Target: Cerato-platanin, from Gelatoporiaceae.
Target sequence: MQFKWSVLTALALSAGAFAQSSSQVSVSFDQTYDDADNSLDIVACSHVLEAGTGFTTFGSLSGAFPNIGGAGVVEEFDDPNCGTCWNLTFHTTSVQIFVIDHSAEGTFNIALEAMNTLTDGQAEFLGRVNATAVQIPVSDCNIEF
Starting binder sequence: QRDESFFLMIYYEDLDTGQTKTIRIYVSPLNPYNNGTEEGAVERALEVLAKQGIRARVLRTERIQ

A model of the two together, with the target as the first chain:
Amino acid sequence: MQFKWSVLTALALSAGAFAQSSSQVSVSFDQTYDDADNSLDIVACSHVLEAGTGFTTFGSLSGAFPNIGGAGVVEEFDDPNCGTCWNLTFHTTSVQIFVIDHSAEGTFNIALEAMNTLTDGQAEFLGRVNATAVQIPVSDCNIEF
Amino acid sequence: QRDESFFLMIYYEDLDTGQTKTIRIYVSPLNPYNNGTEEGAVERALEVLAKQGIRARVLRTERIQ
Repeated sequence: MQFKWSVLTALALSAGAFAQSSSQVSVSFDQTYDDADNSLDIVACSHVLEAGTGFTTFGSLSGAFPNIGGAGVVEEFDDPNCGTCWNLTFHTTSVQIFVIDHSAEGTFNIALEAMNTLTDGQAEFLGRVNATAVQIPVSDCNIEF
Repeated sequence: QRDESFFLMIYYEDLDTGQTKTIRIYVSPLNPYNNGTEEGAVERALEVLAKQGIRARVLRTERIQ
């Protein structure tokens, strides 16, 4: 019995990191987040996102933009939950959201383009949906932060 | 108090184009750019617009959320 050492190491490190509790959230859209030229100075996460990063505008969040928005977990300016990544699932469709702003408790308010990804092009018709939210690694939002 | 935080919608005229536009900014007592005041938020918004090359005149404001 000589190989169990390698298996234990691999299983312990990779699988457990992603077993997260999920929550139900209400998701709406705001086209403020679709404008690449908007300054990060206007959002609740402005200082923590800009400090030492080179980020300045929504479009400068390359890789994540336009899959950005506000989340209820951001309760104050420069909240610790700023710059976190979240998987939102509506029915069988998902979108990854990089959080840059505040939204009301239990909600996400995301770019129209991101909500169209989530709703298969139905964002403007639906206006608001309930989705399952799970925090995921920041790299899954395609951004180094 | 965190319930003293809000978004301010600022309606402005771009003085070079004559267009009316909006900018929305997060206002909070913890935000050093505006210190939780509408006056500070307007001042900061004008600075943001000026960095973008926009000369703006504020037309009105509206507190939301």
Every structure and outcome below is computed by a structure prediction model; none has been tested at the bench.

Q: When comparing with the starting binder, has the Y26F + R44N variant improved binding to the target?
A: Yes, predicted binding improves, and both mutations carry forward. On strand 2, F26 keeps Y26's backbone pairing with I42 and its packing against V43, A44, F77 and H102, and adds E76. On helix 1, N44 gives up R44's salt bridge with D41 for a slight touch. The binder's S5 and S28 also gain H-bonds to E76. Perhaps the ring matters more than its hydroxyl in this largely nonpolar pocket, but the paired mutations can't be separated.

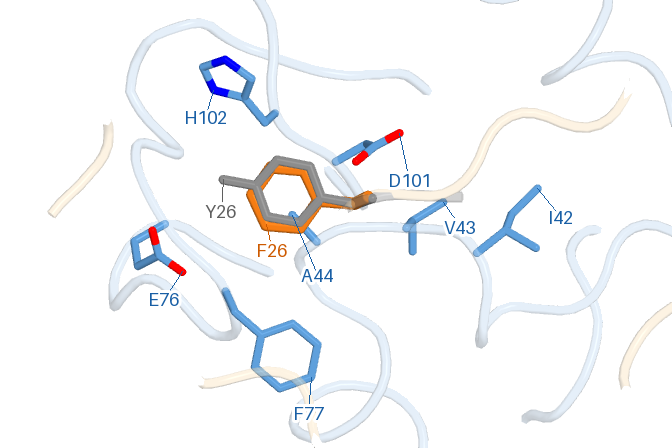
Y26F among target residues I42, V43, A44, E76, F77, D101 and H102, with the old side chain gray, the new one orange and the target blue. Dashes in these pictures mark polar contacts in a single prediction; the text follows the consensus of the predictions, so the two can differ.

Q: Tag the F7L + S28D variant with one of: better, worse, tie.
A: Worse, and by a wide margin in the prediction; the current lead stays. F7, on strand 1, had packed on the target's D101 and H102, while S28, in a loop, had an H-bond to E76. The model finds no reliable placement for this variant, so new contacts can't be read. One likely problem is D28, which would put a negative charge beside acidic E76.

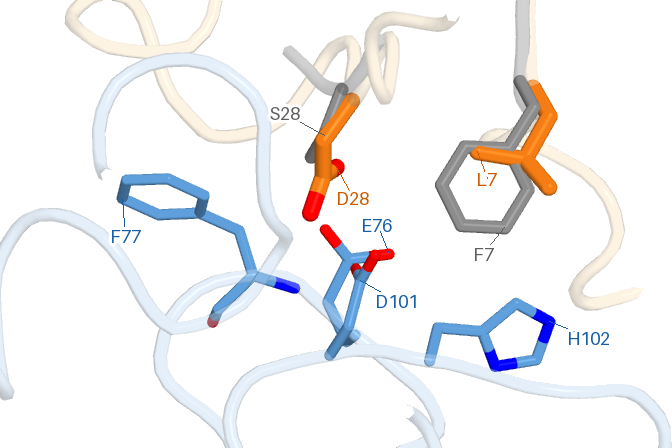
F7L and S28D laid onto the earlier design's pose, near target residues E76, F77, D101 and H102.

Q: Does F26L + P32N improve complementarity at the interface with the target?
A: No, predicted binding worsens greatly, and the lead is unchanged. F26 had filled the space between the target's V43, A44, E76, F77 and H102, and loop residue P32 had rested on F77. The docked arrangement is no longer predicted with confidence. Leucine is nonpolar but lacks an aromatic ring, which may cost contact here; P32N could share the blame.

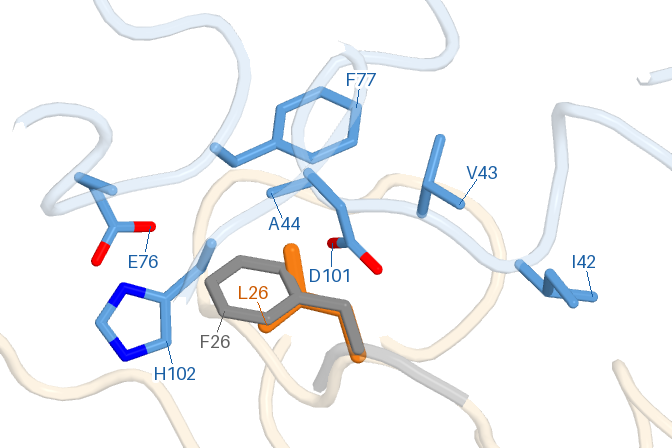
F26L laid onto the earlier design's pose, with target residues I42, V43, A44, E76, F77, D101 and H102.

Q: Does V48M leave the binder binding the target better or worse than the current lead?
A: Better, by prediction, so M48 joins the lead. This helix 1 residue already sits against the target's S39 and I42; methionine keeps both and reaches N38. Elsewhere, Q52 now packs on D37 and the backbone of R24 H-bonds to T32, although S5 and S28 lose their H-bonds to E76 and R24 loses one to Y33. The longer nonpolar side chain probably covers more surface.

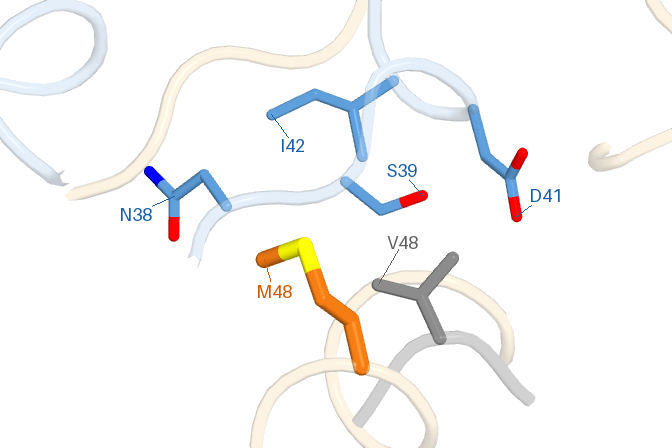
V48M beside target residues N38, S39, D41 and I42.

Q: Does F26I + L30F make this binder a better binder?
A: No, it is predicted to be a much worse one, and the lead stands. Strand residue F26 had been packed among V43, A44, E76, F77 and H102 of the target, and loop residue L30 had lain against F77. With both changed, the model can't place the binder reliably. Isoleucine has no flat ring to offer the pocket, a plausible cause, though L30F is not ruled out.

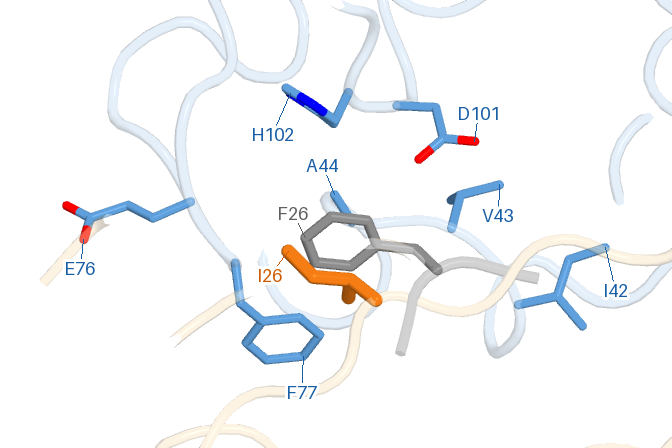
F26I near target residues I42, V43, A44, E76, F77, D101 and H102.

Q: Has the R2Y + M9E + R24I + I25G variant improved binding over the current lead?
A: No, predicted binding declines sharply, and none of the four is kept. R2 had a salt bridge with the target's E76 and R24 one with D30; M9 only grazed D30, and I25 packed on I42. No trustworthy pose remains. The set removes two positive charges facing acids and adds a negative one near D30, which probably hurts, but the individual shares are unknown.

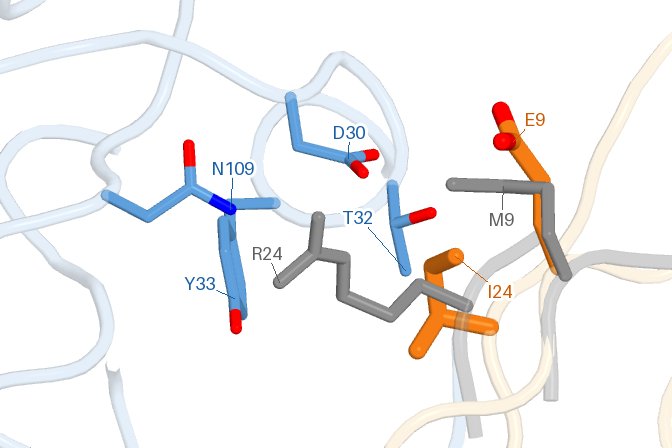
M9E and R24I laid onto the earlier design's pose, near target residues D30, T32, Y33 and N109.

Q: Tag the S5P + F7H + L30K + N44H variant: better, worse or tie?
A: Better, as modelled, and all four mutations enter the lead. H7 still packs on the target's D101 and H102 and adds an H-bond to D101. K30 moves from F77 to E76, H44 packs on D41, and P5 lightly touches E75, E76 and H102. The whole pose shifts, costing M48 its contacts with N38 and S39. Placing a positive lysine by acidic E76 is a sensible match, but the gain belongs to the group.

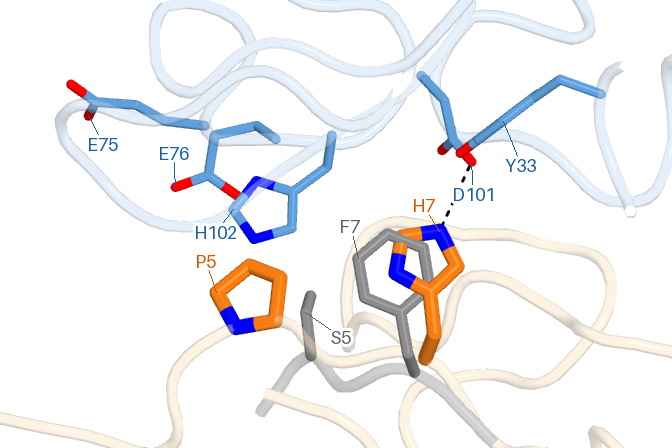
S5P and F7H near target residues Y33, E75, E76, D101 and H102.

Q: Does K30P + P32R improve complementarity at the interface?
A: No, predicted binding worsens greatly, and the lead stays put. Both loop positions lose their steady contacts: K30 had been on the target's E76, P32 on H47 and F77. Nearby, N31 leaves F77 and Y33 leaves D41. R24 gains a salt bridge with D101, evidently not enough to compensate. Proline can't supply the charge that lysine offered E76, which may be part of the loss.

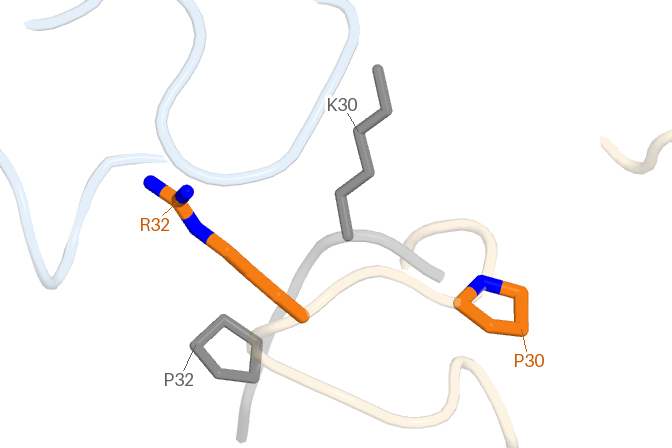
K30P and P32R, with the old binder laid onto the new pose and no target residues drawn.

Q: Does F26N leave the binder better or worse at binding the target than the current lead?
A: Much worse, by prediction, and F26 is retained. This mutation stands alone, so the drop is its own. N26 keeps the backbone pairing with the target's I42 and the packing on V43 and A44, but loses E76, F77 and H102. The small, polar side chain probably can't replace the broad nonpolar face of phenylalanine.

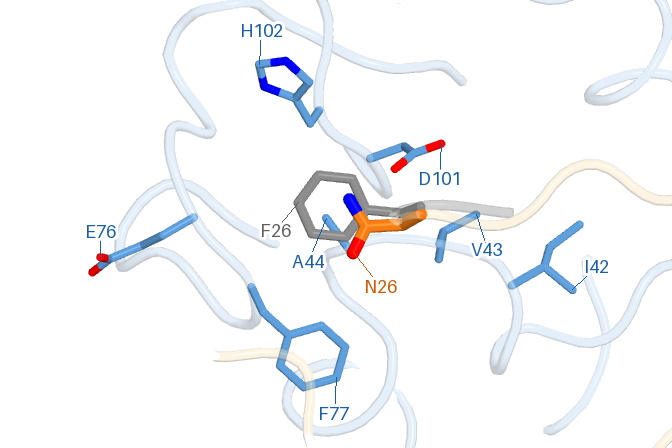
F26N among target residues I42, V43, A44, E76, F77, D101 and H102.

Q: Does R24K make this binder a better binder?
A: No, it's predicted to be no different, and the lead keeps R24. On strand 2, K24 preserves the salt bridge with the target's D30, the packing on T32 and the H-bond to Y33, and adds an H-bond to N109. Both side chains are long and positively charged, which likely explains the near-equal result.

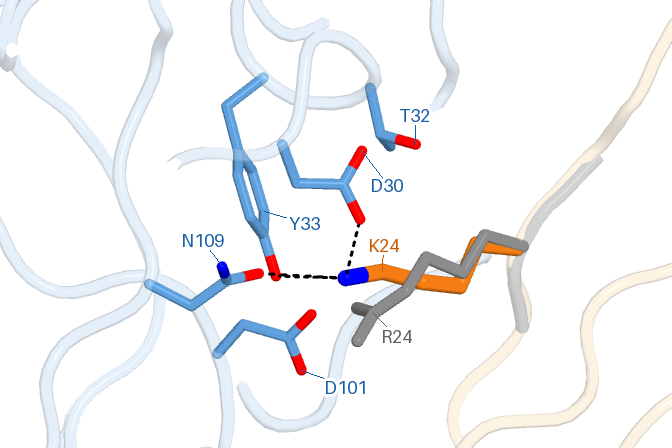
R24K near target residues D30, T32, Y33, D101 and N109.

Q: Has the M48V + I64V variant improved binding relative to the current lead?
A: Yes, predicted binding improves, and both mutations are adopted. On helix 1, V48 still packs on the target's I42, as M48 did. Position 64, on strand 3, has no steady target contact before or after. H44 trades packing on D41 for an H-bond to its backbone, and Q52 gains one to the backbone of D37. These contacts don't show which mutation helps. Valine returns at a position where methionine had helped in an earlier pose, so the preference seems to depend on context.

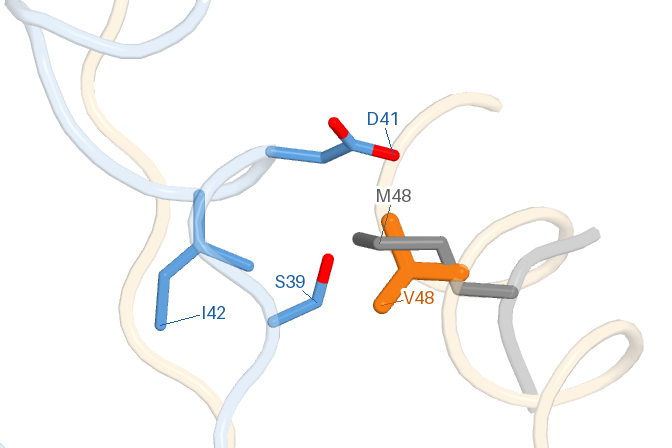
M48V beside target residues S39, D41 and I42.

Q: Tag the N31M + Q65V variant with one of: better, worse, tie.
A: Worse, in the model's estimate, so neither mutation is kept. Loop residue M31 still packs on the target's F77, and V65 only brushes A104, just as Q65 did. The visible losses lie elsewhere: R24 leaves T32, and Y33 gives up its H-bond and packing with D41. P5 gains E76. Why these mutations would disturb those sites isn't clear from the contacts.

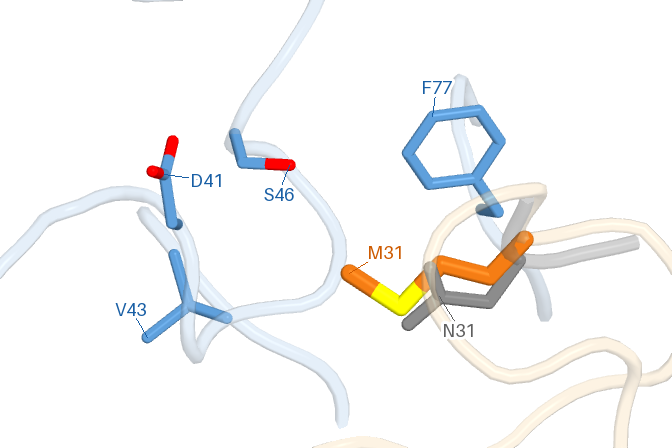
N31M near target residues D41, V43, S46 and F77.

Q: Does P5H + R24V improve complementarity with the target?
A: No, predicted binding worsens, and the lead holds. H5, in a loop, does better locally, with an H-bond to the backbone of the target's E75 and packing on E75 and H102. V24 loses the salt bridge with D30 and the H-bond to Y33, leaving faint touches on T32 and I42. Losing the positive charge beside D30 probably outweighs the gain at position 5.

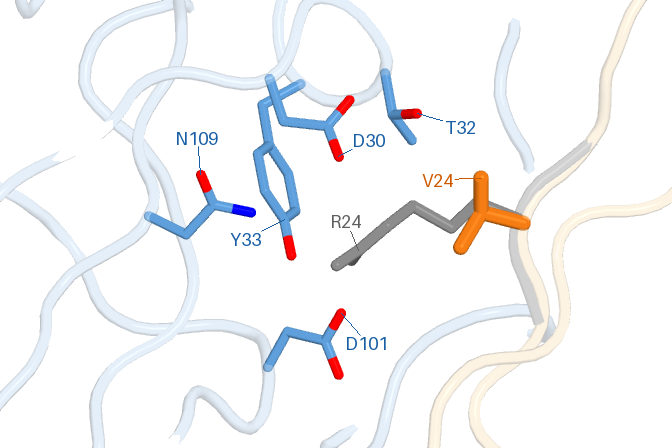
R24V near target residues D30, T32, Y33, D101 and N109.

Q: Does R24L leave the binder better or worse than the current lead?
A: Worse, by prediction, and R24 stays. As the only mutation, it isolates the effect. L24 still packs on the target's T32 but has neither the salt bridge with D30 nor the H-bond to Y33. A nonpolar side chain can't answer the charge on D30, the likely reason for the decline.

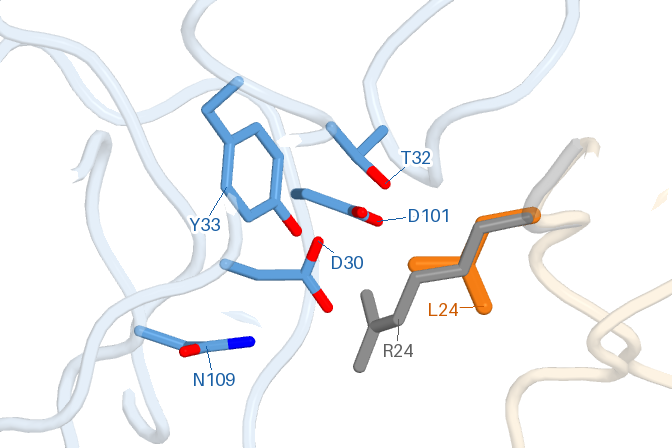
R24L near target residues D30, T32, Y33, D101 and N109.

Q: Does N31D make this binder a better binder?
A: No, a worse one is predicted, and N31 remains. D31 packs on the target's F77 just as N31 did. Away from the site, I23 loses its packing on I42, and H44 packs on D41 instead of H-bonding to its backbone. The added negative charge may be unwelcome in a loop whose neighbor K30 sits against acidic E76.

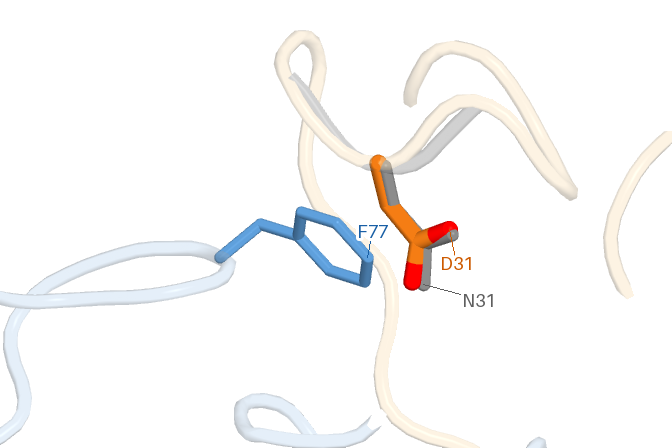
N31D beside target residue F77.

Q: Has the F26M + N31W variant improved binding over the current lead?
A: No, predicted binding drops steeply, and the lead is untouched. W31 spreads over the target's I42, V43, A44 and F77, well beyond N31's contact with F77 alone. M26, however, loses the backbone pairing with I42 and the packing on V43, while R24 loses its H-bond to Y33 and I25 its packing on I42. Perhaps the bulky tryptophan displaces the strand, but the two mutations can't be told apart.

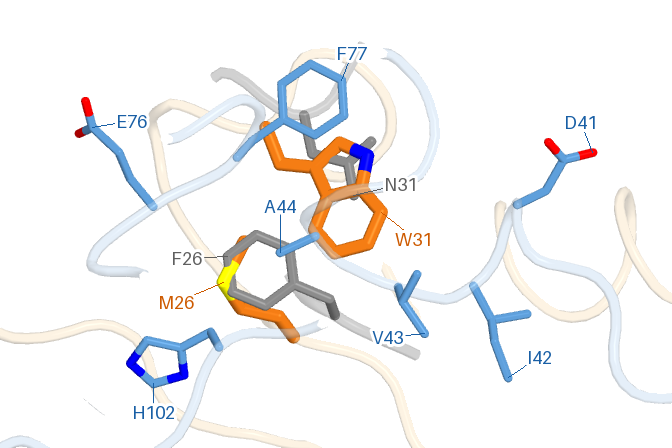
F26M and N31W near target residues D41, I42, V43, A44, E76, F77 and H102.

Q: Tag the K30E + K51H variant: better, worse or tie?
A: Worse, as computed, and both lysines stay. K30 had packed on the target's E76 and formed a salt bridge with it; E30 places a like charge there instead. On helix 1, K51 had only skimmed D41, and H51 has no steady contact. Repulsion between E30 and E76 is the likeliest cause, though K51H came along with it.

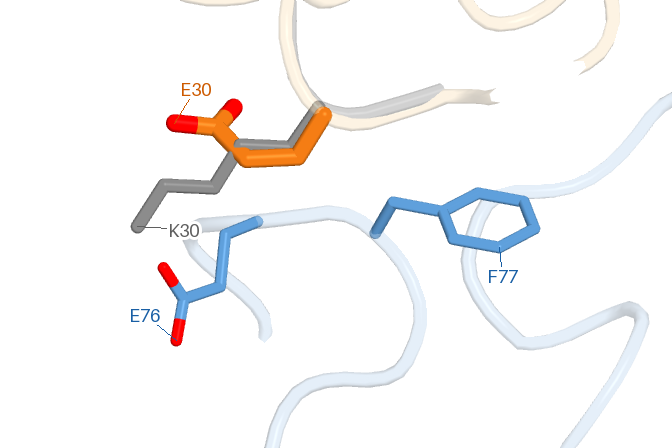
K30E near target residues E76 and F77.

Q: Does H7I + F26Y + P32S + Y33I improve complementarity at the interface?
A: No, predicted binding worsens greatly, and all four are dropped. H7 had an H-bond to the target's D101, F26 filled its pocket, P32 packed on F77, and Y33 had H-bonds to D41 and H47. The model offers no dependable pose. I7 and I33 can't form side-chain H-bonds, a probable cost; F26Y can't be judged separately.

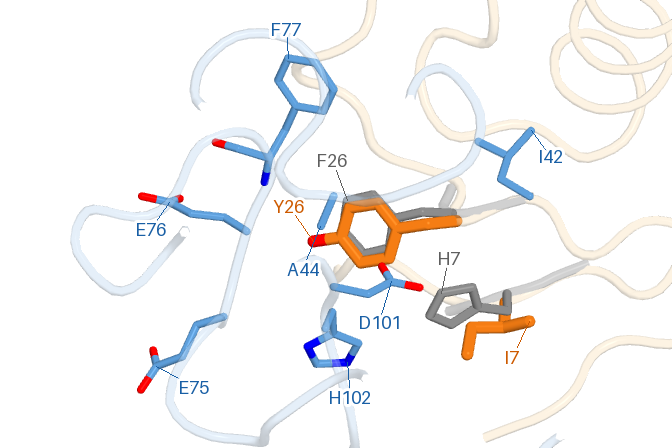
H7I and F26Y laid onto the earlier design's pose, near target residues I42, A44, E75, E76, F77, D101 and H102.

Q: Does M9I + R24H + S28Q + H44R leave the binder better or worse than the current lead?
A: Much worse, by prediction, so the lead survives. Q28 gains H-bonds to the backbone of the target's E75 and F77, and R44 forms a salt bridge with D41. Against that, H24 loses the salt bridge with D30, Y33 leaves D41, V48 leaves I42, and I9 has no steady contact. The shorter, less strongly charged histidine may serve D30 poorly, but four mutations share the result.

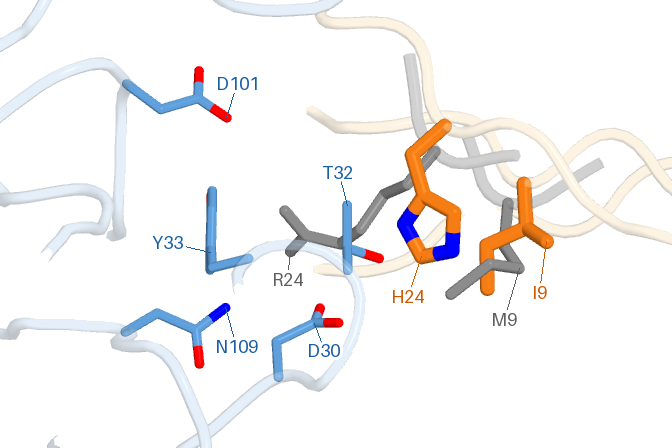
M9I and R24H near target residues D30, T32, Y33, D101 and N109.

The overall best is the M48V + I64V variant, predicted to bind far better than the starting binder. Compared with that start, it carries S5P, F7H, Y26F, L30K, R44H and I64V, with V48 back in place.
Final binder sequence: QRDEPFHLMIYYEDLDTGQTKTIRIFVSPKNPYNNGTEEGAVEHALEVLAKQGIRARVLRTERVQ

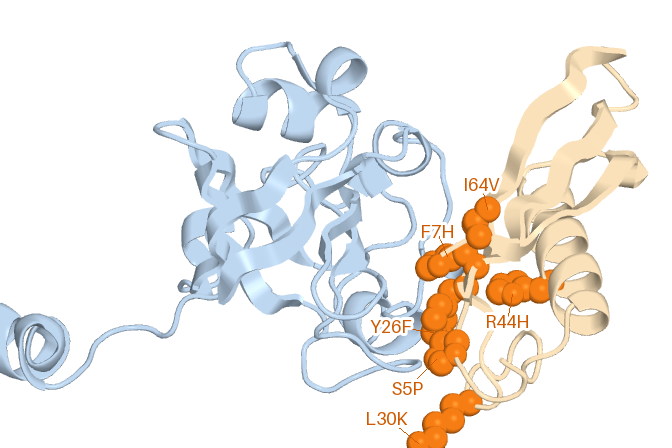
The whole final complex, with the target pale blue, the binder pale orange and the side chains that differ from the start as orange spheres.

What does this target want from a binder? The predictions favor an aromatic side chain at position 26, set among V43, A44, E76, F77 and H102. Asparagine alone fails badly there, and leucine, isoleucine and methionine fail in combinations. Phenylalanine is the safe choice; tyrosine was never tested alone.

Position 24 wants a long, positively charged side chain facing D30. Arginine and lysine come out equal, while leucine alone is worse. Position 30 seems to suit lysine beside E76, with glutamate best avoided, although each change there came with others.

At position 31, asparagine is favored: aspartate alone is worse, and methionine and tryptophan lose in company. Proline at 32, histidine at 7 and tyrosine at 33 belong to the best interface, but their replacements were tested only in groups. Position 48 accepts nonpolar valine or methionine against I42, depending on the surrounding pose.

Above all, the predictions favor keeping positive charge near D30 and E76, avoiding added negative charge there, and not trading the ring at 26 for extra contacts elsewhere.